A lone phenylalanine, the only aromatic residue at the site, sits in a loop beside helices lined with leucines and small polar side chains. This surface belongs to an anti-sigma factor antagonist from Streptomyces, the target for a 117-residue nanobody.

Target sequence: MDGEMAVRQEHGALVVAATGPLDIDNVAPLGETLQKAAEDGVARVVVDLSAVTFADSSTVNVLIQAHDALGPALRLAAPSAVLARLFTLTGLDTVLPLYESVAEALDAEPPAPLGAEDGEREG

Starting nanobody: QLQLVESGGGLVQAGGSLRLSCTASGSAFLMGWFRQGPGKEREFVAVIITGAGSTYYVDSVKGRFTISRDNAKNTLYLQMNSLKSEDTAVYYCAAVTSPYRKLNEYWGKGTRVTVSS

Predicted complex (target, then binder):
């Protein structure tokens, strides 16, 4: 129940869904899955955040690391109100590729590289 | 109640450096810097996550700014190098705590940085 994670493939994308409150005791599988996807060069990775009811620094760190590793391949879908507030408090809502739903994230064209300056276009 | 007090702002020439400080009255799992330039919305600059120690920066300052923390002094720093006129802003320190899985946010009053050409 708490901290559960499900992984599936859908339309050529890897969809990773997390459930419940996330903290240091249960976030590691999410981080490991996203890092493995980066190592394997997966072109589209959608993290379904709709069932995540709480997150702290451990989840924020995992998502930052995933963004750095996956770059435009990473898509974050359906953040709960708690997560959306945390993204605002950290400023990550201006950097992370957020979508309102999993369906939208699956159908979207690859996002443009974040940031206006030449440099960190690939994560 | 967490209190945040910023210091270190001032006038500096383009290409110059400044170091901002923010002293916190207690611990937070996340601390960071935001800035608000003239006529602009407040924007994220940098964050450090205390538990994991990871840092992240907005792309426009990456490579020029370094966030760090002295945990013994509960003090957050922002080393700003190679300053540009577009870095002119009021810089705010922010912190987040999560007692009992409730998010509490705290903000400082801000310190002004002016970069002259």
């Amino acid at each position: 129940m708490d901290g559960e994670m499900a992984v599936r493939q859908e339309h050529g994308a890897l969809v990773v869904a997390a459930t419940g409150p996330l903290d240091i005791d249960n976030v590691a599988p999410l981080g490991e899955t996203l890092q493995k996807a980066a190592e394997d060069g997966v072109a589209r990775v959608v993290v379904d955040l709709s069932a995540v009811t709480f997150a702290d620094s451990s989840t924020v760190n995992v998502l930052i690391q995933a963004h750095d590793a996956l770059g435009p391949a990473l898509r974050l879908a359906a953040p709960s109100a708690v997560l959306a507030r945390l993204f605002t408090l950290t400023g990550l809502d201006t950097v992370l590729p957020l979508y309102e739903s999993v369906a939208e994230a699956l159908d979207a064209e690859p996002p443009a590289p974040l940031g206006a300056e030449d440099g960190e276009r690939e994560g | 109640q967490l209190q945040l007090v910023e210091s270190g702002g001032g006038l500096v020439q383009a290409g110059g450096s400044l170091r901002l400080s923010c002293t916190a009255s207690g611990s937070a799992f996340l601390m960071g810097w935001f800035r608000q330039g003239p006529g602009k919305e407040r924007e994220f600059v940098a964050v450090i996550i205390t538990g994991a120690g990871s840092t992240y920066y907005v792309d426009s300052v990456k490579g020029r700014f370094t966030i760090s923390r002295d945990n013994a002094k509960n003090t957050l720093y922002l080393q700003m190098n190679s300053l540009k006129s577009e870095d002119t802003a009021v810089y705010y320190c922010a912190a987040v705590t999560s007692p009992y899985r409730k998010l509490n946010e705290y903000w400082g009053k801000g310190t002004r940085v002016t970069v002259s050409s």

All structures and binding outcomes here were computed, and none was measured. Each variant was compared with the parent sequence, meaning the best design so far. Residues are numbered sequentially along each chain, without an antibody numbering scheme.

The first variant combined Y56W, at the end of the nanobody's second binding loop (CDR2), with K102I in its third (CDR3). The starting design had no reliable pose, so neither old residue had known contacts. The predicted effect on binding was negative. The variant could not be placed reliably either, leaving no structural explanation.

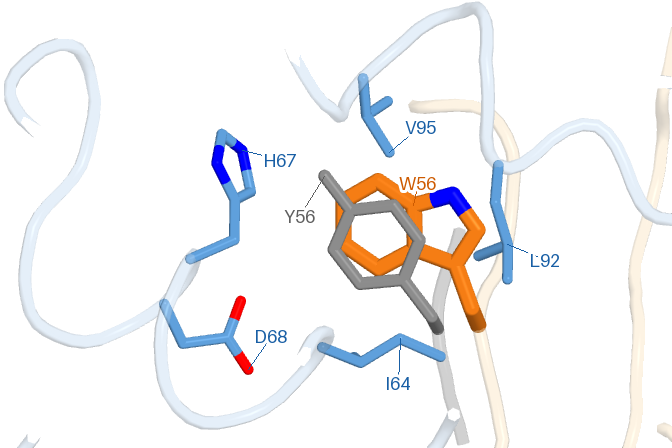
Y56W is shown with the old side chain in gray, the new one in orange, and target residues I64, H67, D68, L92 and V95 in blue. Each close-up shows one of several predicted models, with close polar atoms joined by dashes; the text counts only contacts that most of the models share.

S98F and E105Y replaced polar CDR3 residues, whose partners were likewise unknown, with aromatic ones. Benchmarked against the parent sequence, this variant ranked lower for predicted binding. Its pose remained uncertain, and the added bulk could not be separated from the lost charge.

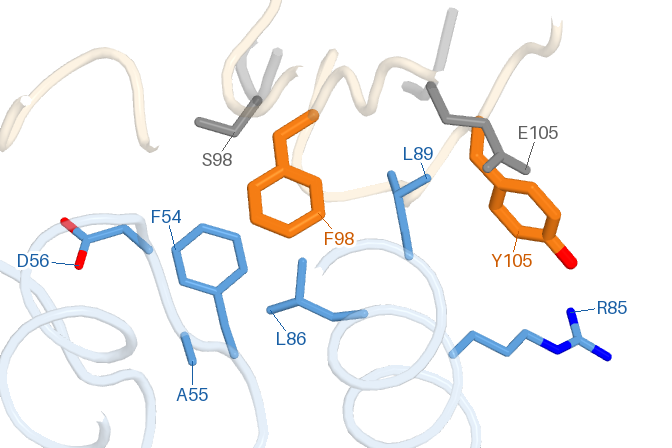
S98F and E105Y are shown with target F54, D56, R85 and L89.

R101F exchanged a CDR3 arginine, also without assigned contacts, for an uncharged ring. Engineered into the parent sequence, the swap was predicted to leave binding about the same. No dependable pose emerged, and the arginine stayed.

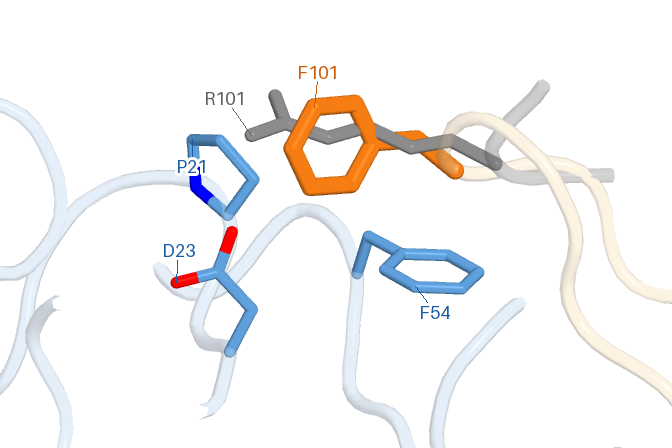
R101F is shown with target P21, D23 and F54.

A52L enlarged a CDR2 side chain while S98D put a negative charge in CDR3, with the old contacts still unknown. The computed effect on binding was roughly neutral. The nanobody's placement stayed unresolved, and the swaps, which may have been harmless or offsetting, were dropped.

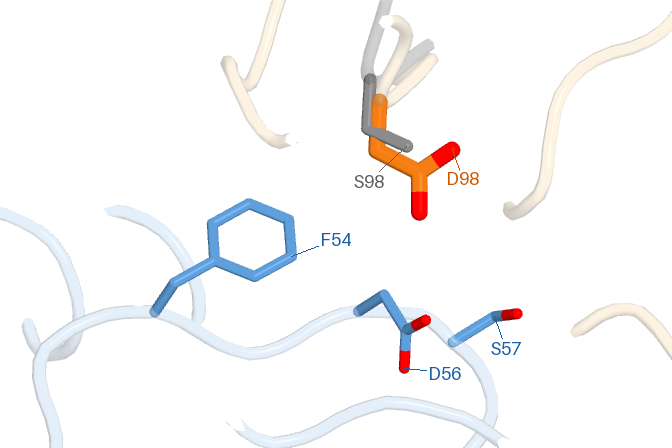
S98D is shown with target F54, D56 and S57.

I49A and Y56E removed hydrophobic bulk from the still unplaced CDR2 and added an acid. Compared with the parent sequence, the variant ranked lower for modelled binding. Less surface available for burial was a possible cause, but there was no trustworthy pose to confirm it.

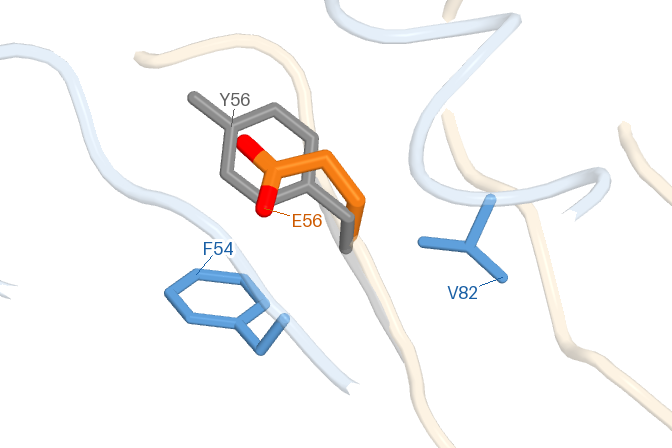
Y56E is shown with target F54 and V82, with the old binder laid onto the new pose.

A52F replaced the CDR2 alanine, which had no established partner, with phenylalanine. This swap was predicted to tighten binding greatly, and the variant became the parent sequence. The nanobody now had a well-defined pose, with its F52 resting against target I24, S58 and N61. The broad ring probably spanned the target's loop and helix as a methyl group could not.

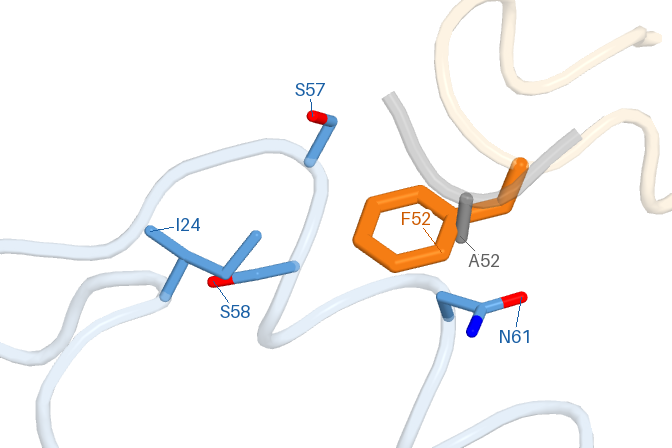
A52F is shown with target I24, S57, S58 and N61.

V47Y and Y56R changed both ends of CDR2. Binder V47 had touched target T90, while binder Y56 lay against target I64, T90 and L92 and hydrogen-bonded to the T90 backbone. The predicted effect on binding was strongly negative. The pose became uncertain again. Crowding at position 47 or a charge on a hydrophobic patch could each have been responsible.

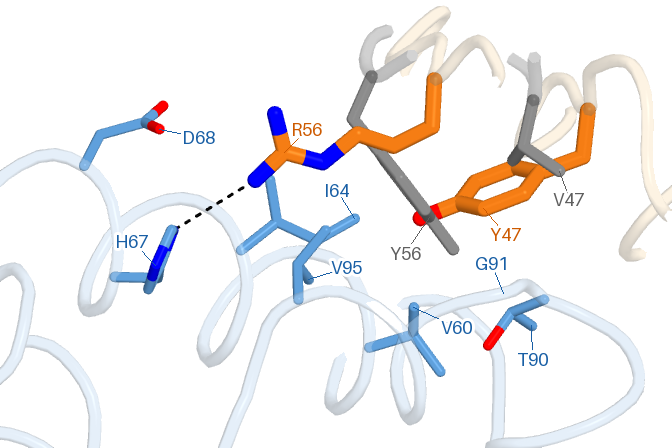
V47Y and Y56R are shown with target V60, I64, T90 and V95.

S98I put a branched hydrocarbon where the binder's serine had touched target F54. Against the parent sequence, it ranked lower for predicted binding. The isoleucine contacted target F54 and D56, and binder I49 reached target I64, but binder Y56 lost its packing and hydrogen bond with target T90. Extra bulk in CDR3 seemed to disturb a more valuable interaction elsewhere.

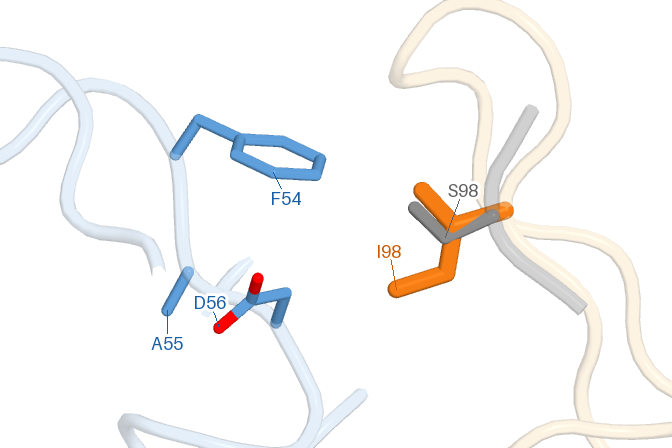
S98I is shown with target F54, A55 and D56.

S54G removed the CDR2 side chain that hydrogen-bonded to target N61. The swap was predicted to loosen binding sharply. Glycine made no lasting contact, binder I49 came away from target N61, and binder Y56 again lost its hold on target T90. The serine's bond probably helped position the whole loop, and glycine's flexibility may have added to the loss.

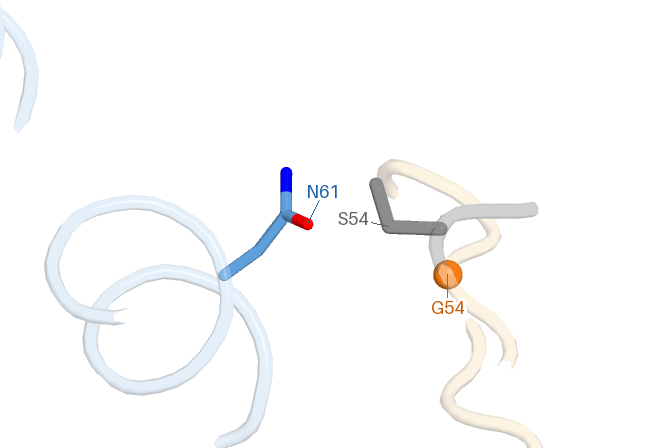
S54G is shown with target N61.

I49F and S54T enlarged CDR2 side chains together. Binder I49 had rested on target S57, V60 and N61, beside the bond from binder S54 to that asparagine. The modelled effect on binding was strongly negative. No reliable pose remained. Space against this helix may have been limited, although neither swap was tested alone.

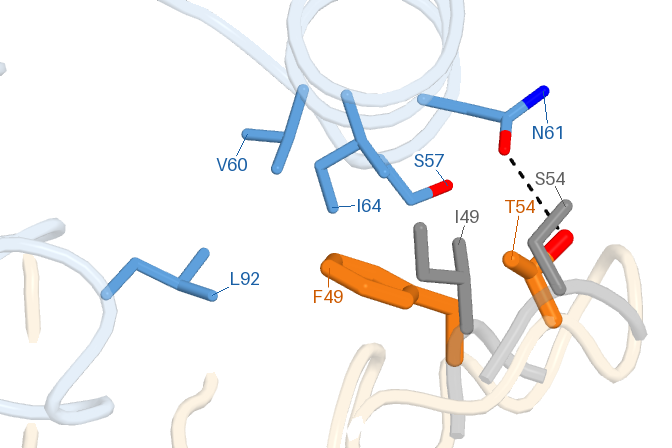
I49F and S54T are shown with target S57, V60, N61 and I64.

F29D and L30A stripped large hydrophobic groups from the first binding loop, CDR1. Binder F29 had contacted target D56 and S57, and binder L30 had met target T90. Benchmarked against the parent sequence, the variant ranked far higher for predicted binding, and both swaps joined A52F in the new parent sequence.

D29 only grazed target S57, as A30 did target T90. Elsewhere, binder F44 gained contact with target T94 and binder L103 with target L89, while binder I49 left target V60 and N61. A slimmer CDR1 may have let the nanobody settle more favorably, but neither swap could be credited alone.

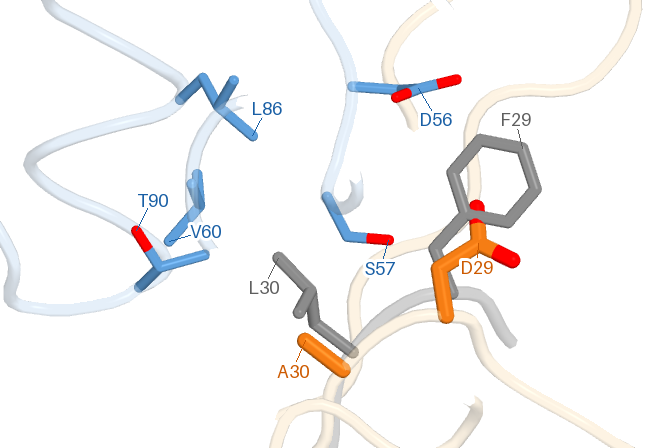
F29D and L30A are shown with target D56, S57, V60, L86 and T90.

L103G removed a CDR3 leucine that nestled against target R85, L86 and L89 and made a backbone hydrogen bond to R85. Built into the parent sequence, it was expected to loosen binding greatly. Glycine kept no stable contact, and the pose shifted. Binder Y56 left target V60, and binder R101 left target P21 and F54. New hydrogen bonds joined binder D29 and S98 to target S57 and D56, respectively, but D29 also approached the like charge of target D56. The leucine appeared to anchor the whole arrangement.

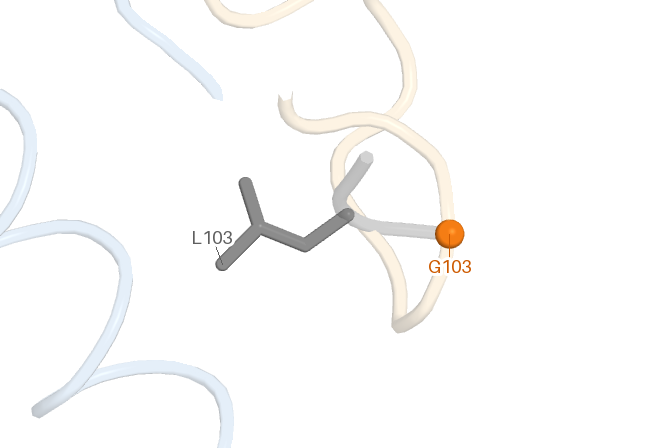
L103G is shown with the old binder laid onto the new pose and no target residue near enough to draw.

F52L replaced the binder ring that covered target I24, S58 and N61 with a smaller aliphatic group. Its predicted effect on binding was negative. Leucine reached only target N61, and binder L103 lost contact with target L89. Hydrophobicity was apparently not enough without the ring's reach and flat shape, consistent with the earlier neutral pair containing A52L.

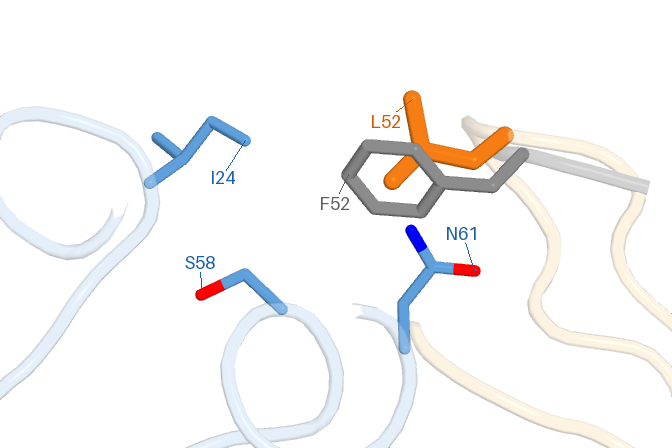
F52L is shown with target I24, S58 and N61.

S98R and L103I came together in CDR3. The serine had only brushed target F54 and D56, while the leucine held target R85, L86 and L89. Relative to the parent sequence, the variant ranked far lower for computed binding. Arginine pressed against target F54 and D56, and isoleucine touched target V82 and L86 but lost R85 and L89. Branching nearer the backbone may have spoiled the fit at 103, though bulk at 98 could also have contributed.

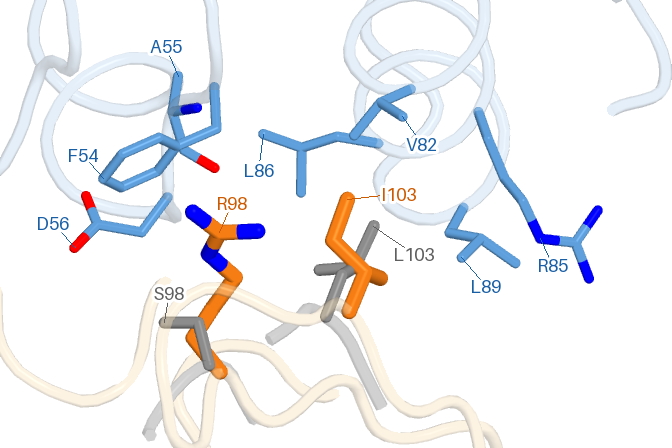
S98R and L103I are shown with target F54, D56, V82, R85, L86 and L89.

R101K kept the positive charge of a binder residue lying against target P21 and F54. The swap was predicted to roughly preserve binding, and it was not carried forward. Lysine retained those contacts and added a salt bridge to target D23. Such charge pairs often gain little at a surface, where water competes for both partners, which may explain the tie.

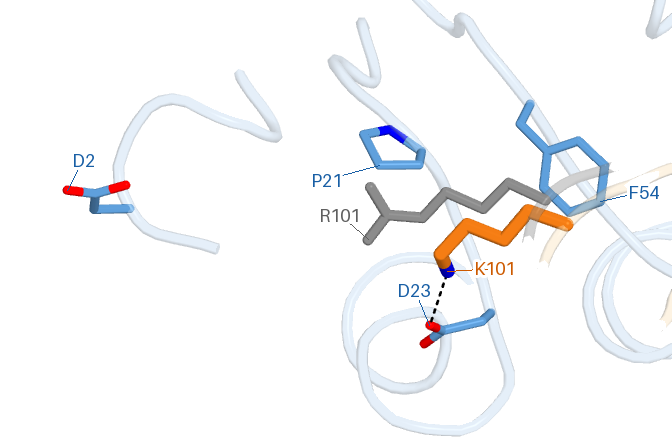
R101K is shown with target D2, P21, D23 and F54.

F52T put a small polar residue in place of the binder ring over target I24, S58 and N61. The modelled effect on binding was negative. Threonine touched and hydrogen-bonded to target N61 but missed I24 and S58. The new bond apparently could not repay the lost coverage.

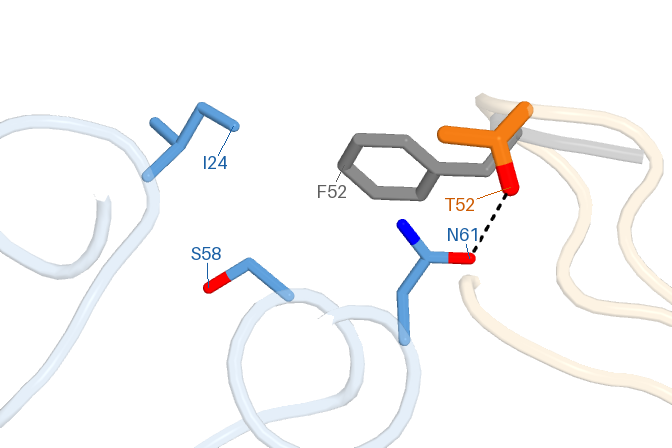
F52T is shown with target I24, S58 and N61.

S98I and R101Y made CDR3 more hydrophobic where serine had skimmed target F54 and D56 and arginine had lain on target P21 and F54. Set against the parent sequence, the variant ranked lower for predicted binding. Isoleucine met the serine's neighbors more fully, and tyrosine kept the arginine's partners. These contacts did not explain the decline, although S98I alone had also been unfavorable.

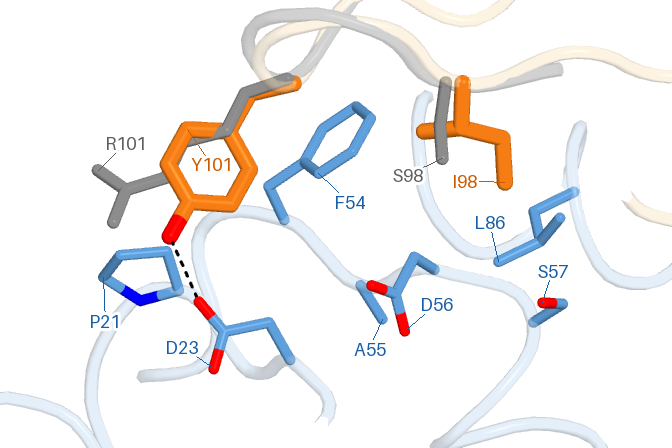
S98I and R101Y are shown with target P21, D23, F54 and D56.

R101K and L103K placed lysines where the binder's arginine had met target P21 and F54 and its leucine had met target R85, L86 and L89. Engineered into the parent sequence, the pair was predicted to loosen binding severely. The nanobody could no longer be placed with confidence. Because R101K alone had been neutral, the likelier cause was L103K, which would bring a positive charge beside the target's arginine and leucines.

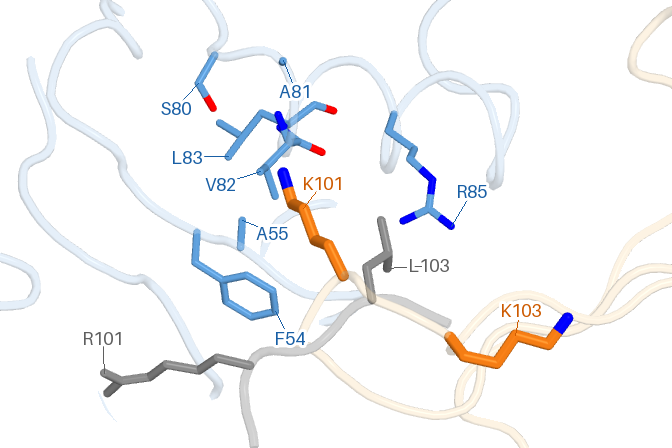
R101K and L103K are shown with target F54, V82, L83 and R85, with the variant laid onto the earlier design's pose.

The best design overall carried F29D, L30A and A52F. It ranked far above the start for predicted binding, and its interface was modelled with confidence.

Final nanobody: QLQLVESGGGLVQAGGSLRLSCTASGSADAMGWFRQGPGKEREFVAVIITGFGSTYYVDSVKGRFTISRDNAKNTLYLQMNSLKSEDTAVYYCAAVTSPYRKLNEYWGKGTRVTVSS

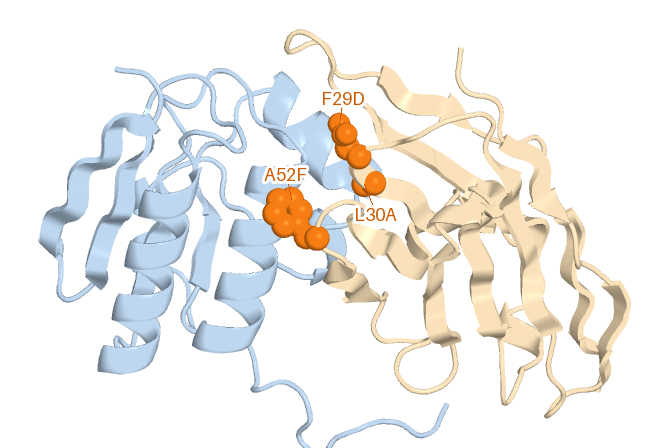
The final complex is shown with the target in pale blue, the binder in pale orange, and side chains that differ from the start as orange spheres.

The predictions favored well-fitted hydrophobic anchors supported by polar bonds. Binder position 52 did best with phenylalanine across target I24, S58 and N61, ahead of alanine, leucine or threonine. Position 103 did best with leucine against target R85, L86 and L89. Binder S54 supplied hydrogen bonds to target N61 and Q65, while binder Y56 covered the target patch around V60, I64, L92 and V95 and bonded to the T90 backbone. That tyrosine was only ever changed alongside another residue, so its individual worth was less certain.

Around these anchors, binder F34, F44, V47 and V96 lay along the target stretch from L89 to T94, and binder E105 formed a salt bridge with target R85. Position 101 accepted arginine or lysine over target P21 and F54. The predictions also favored the smaller aspartate and alanine, as a pair, at binder positions 29 and 30. They argued against bulk at 98, glycine at 54, and glycine or a positive charge at 103, and against gaining a local contact at the cost of an anchor elsewhere.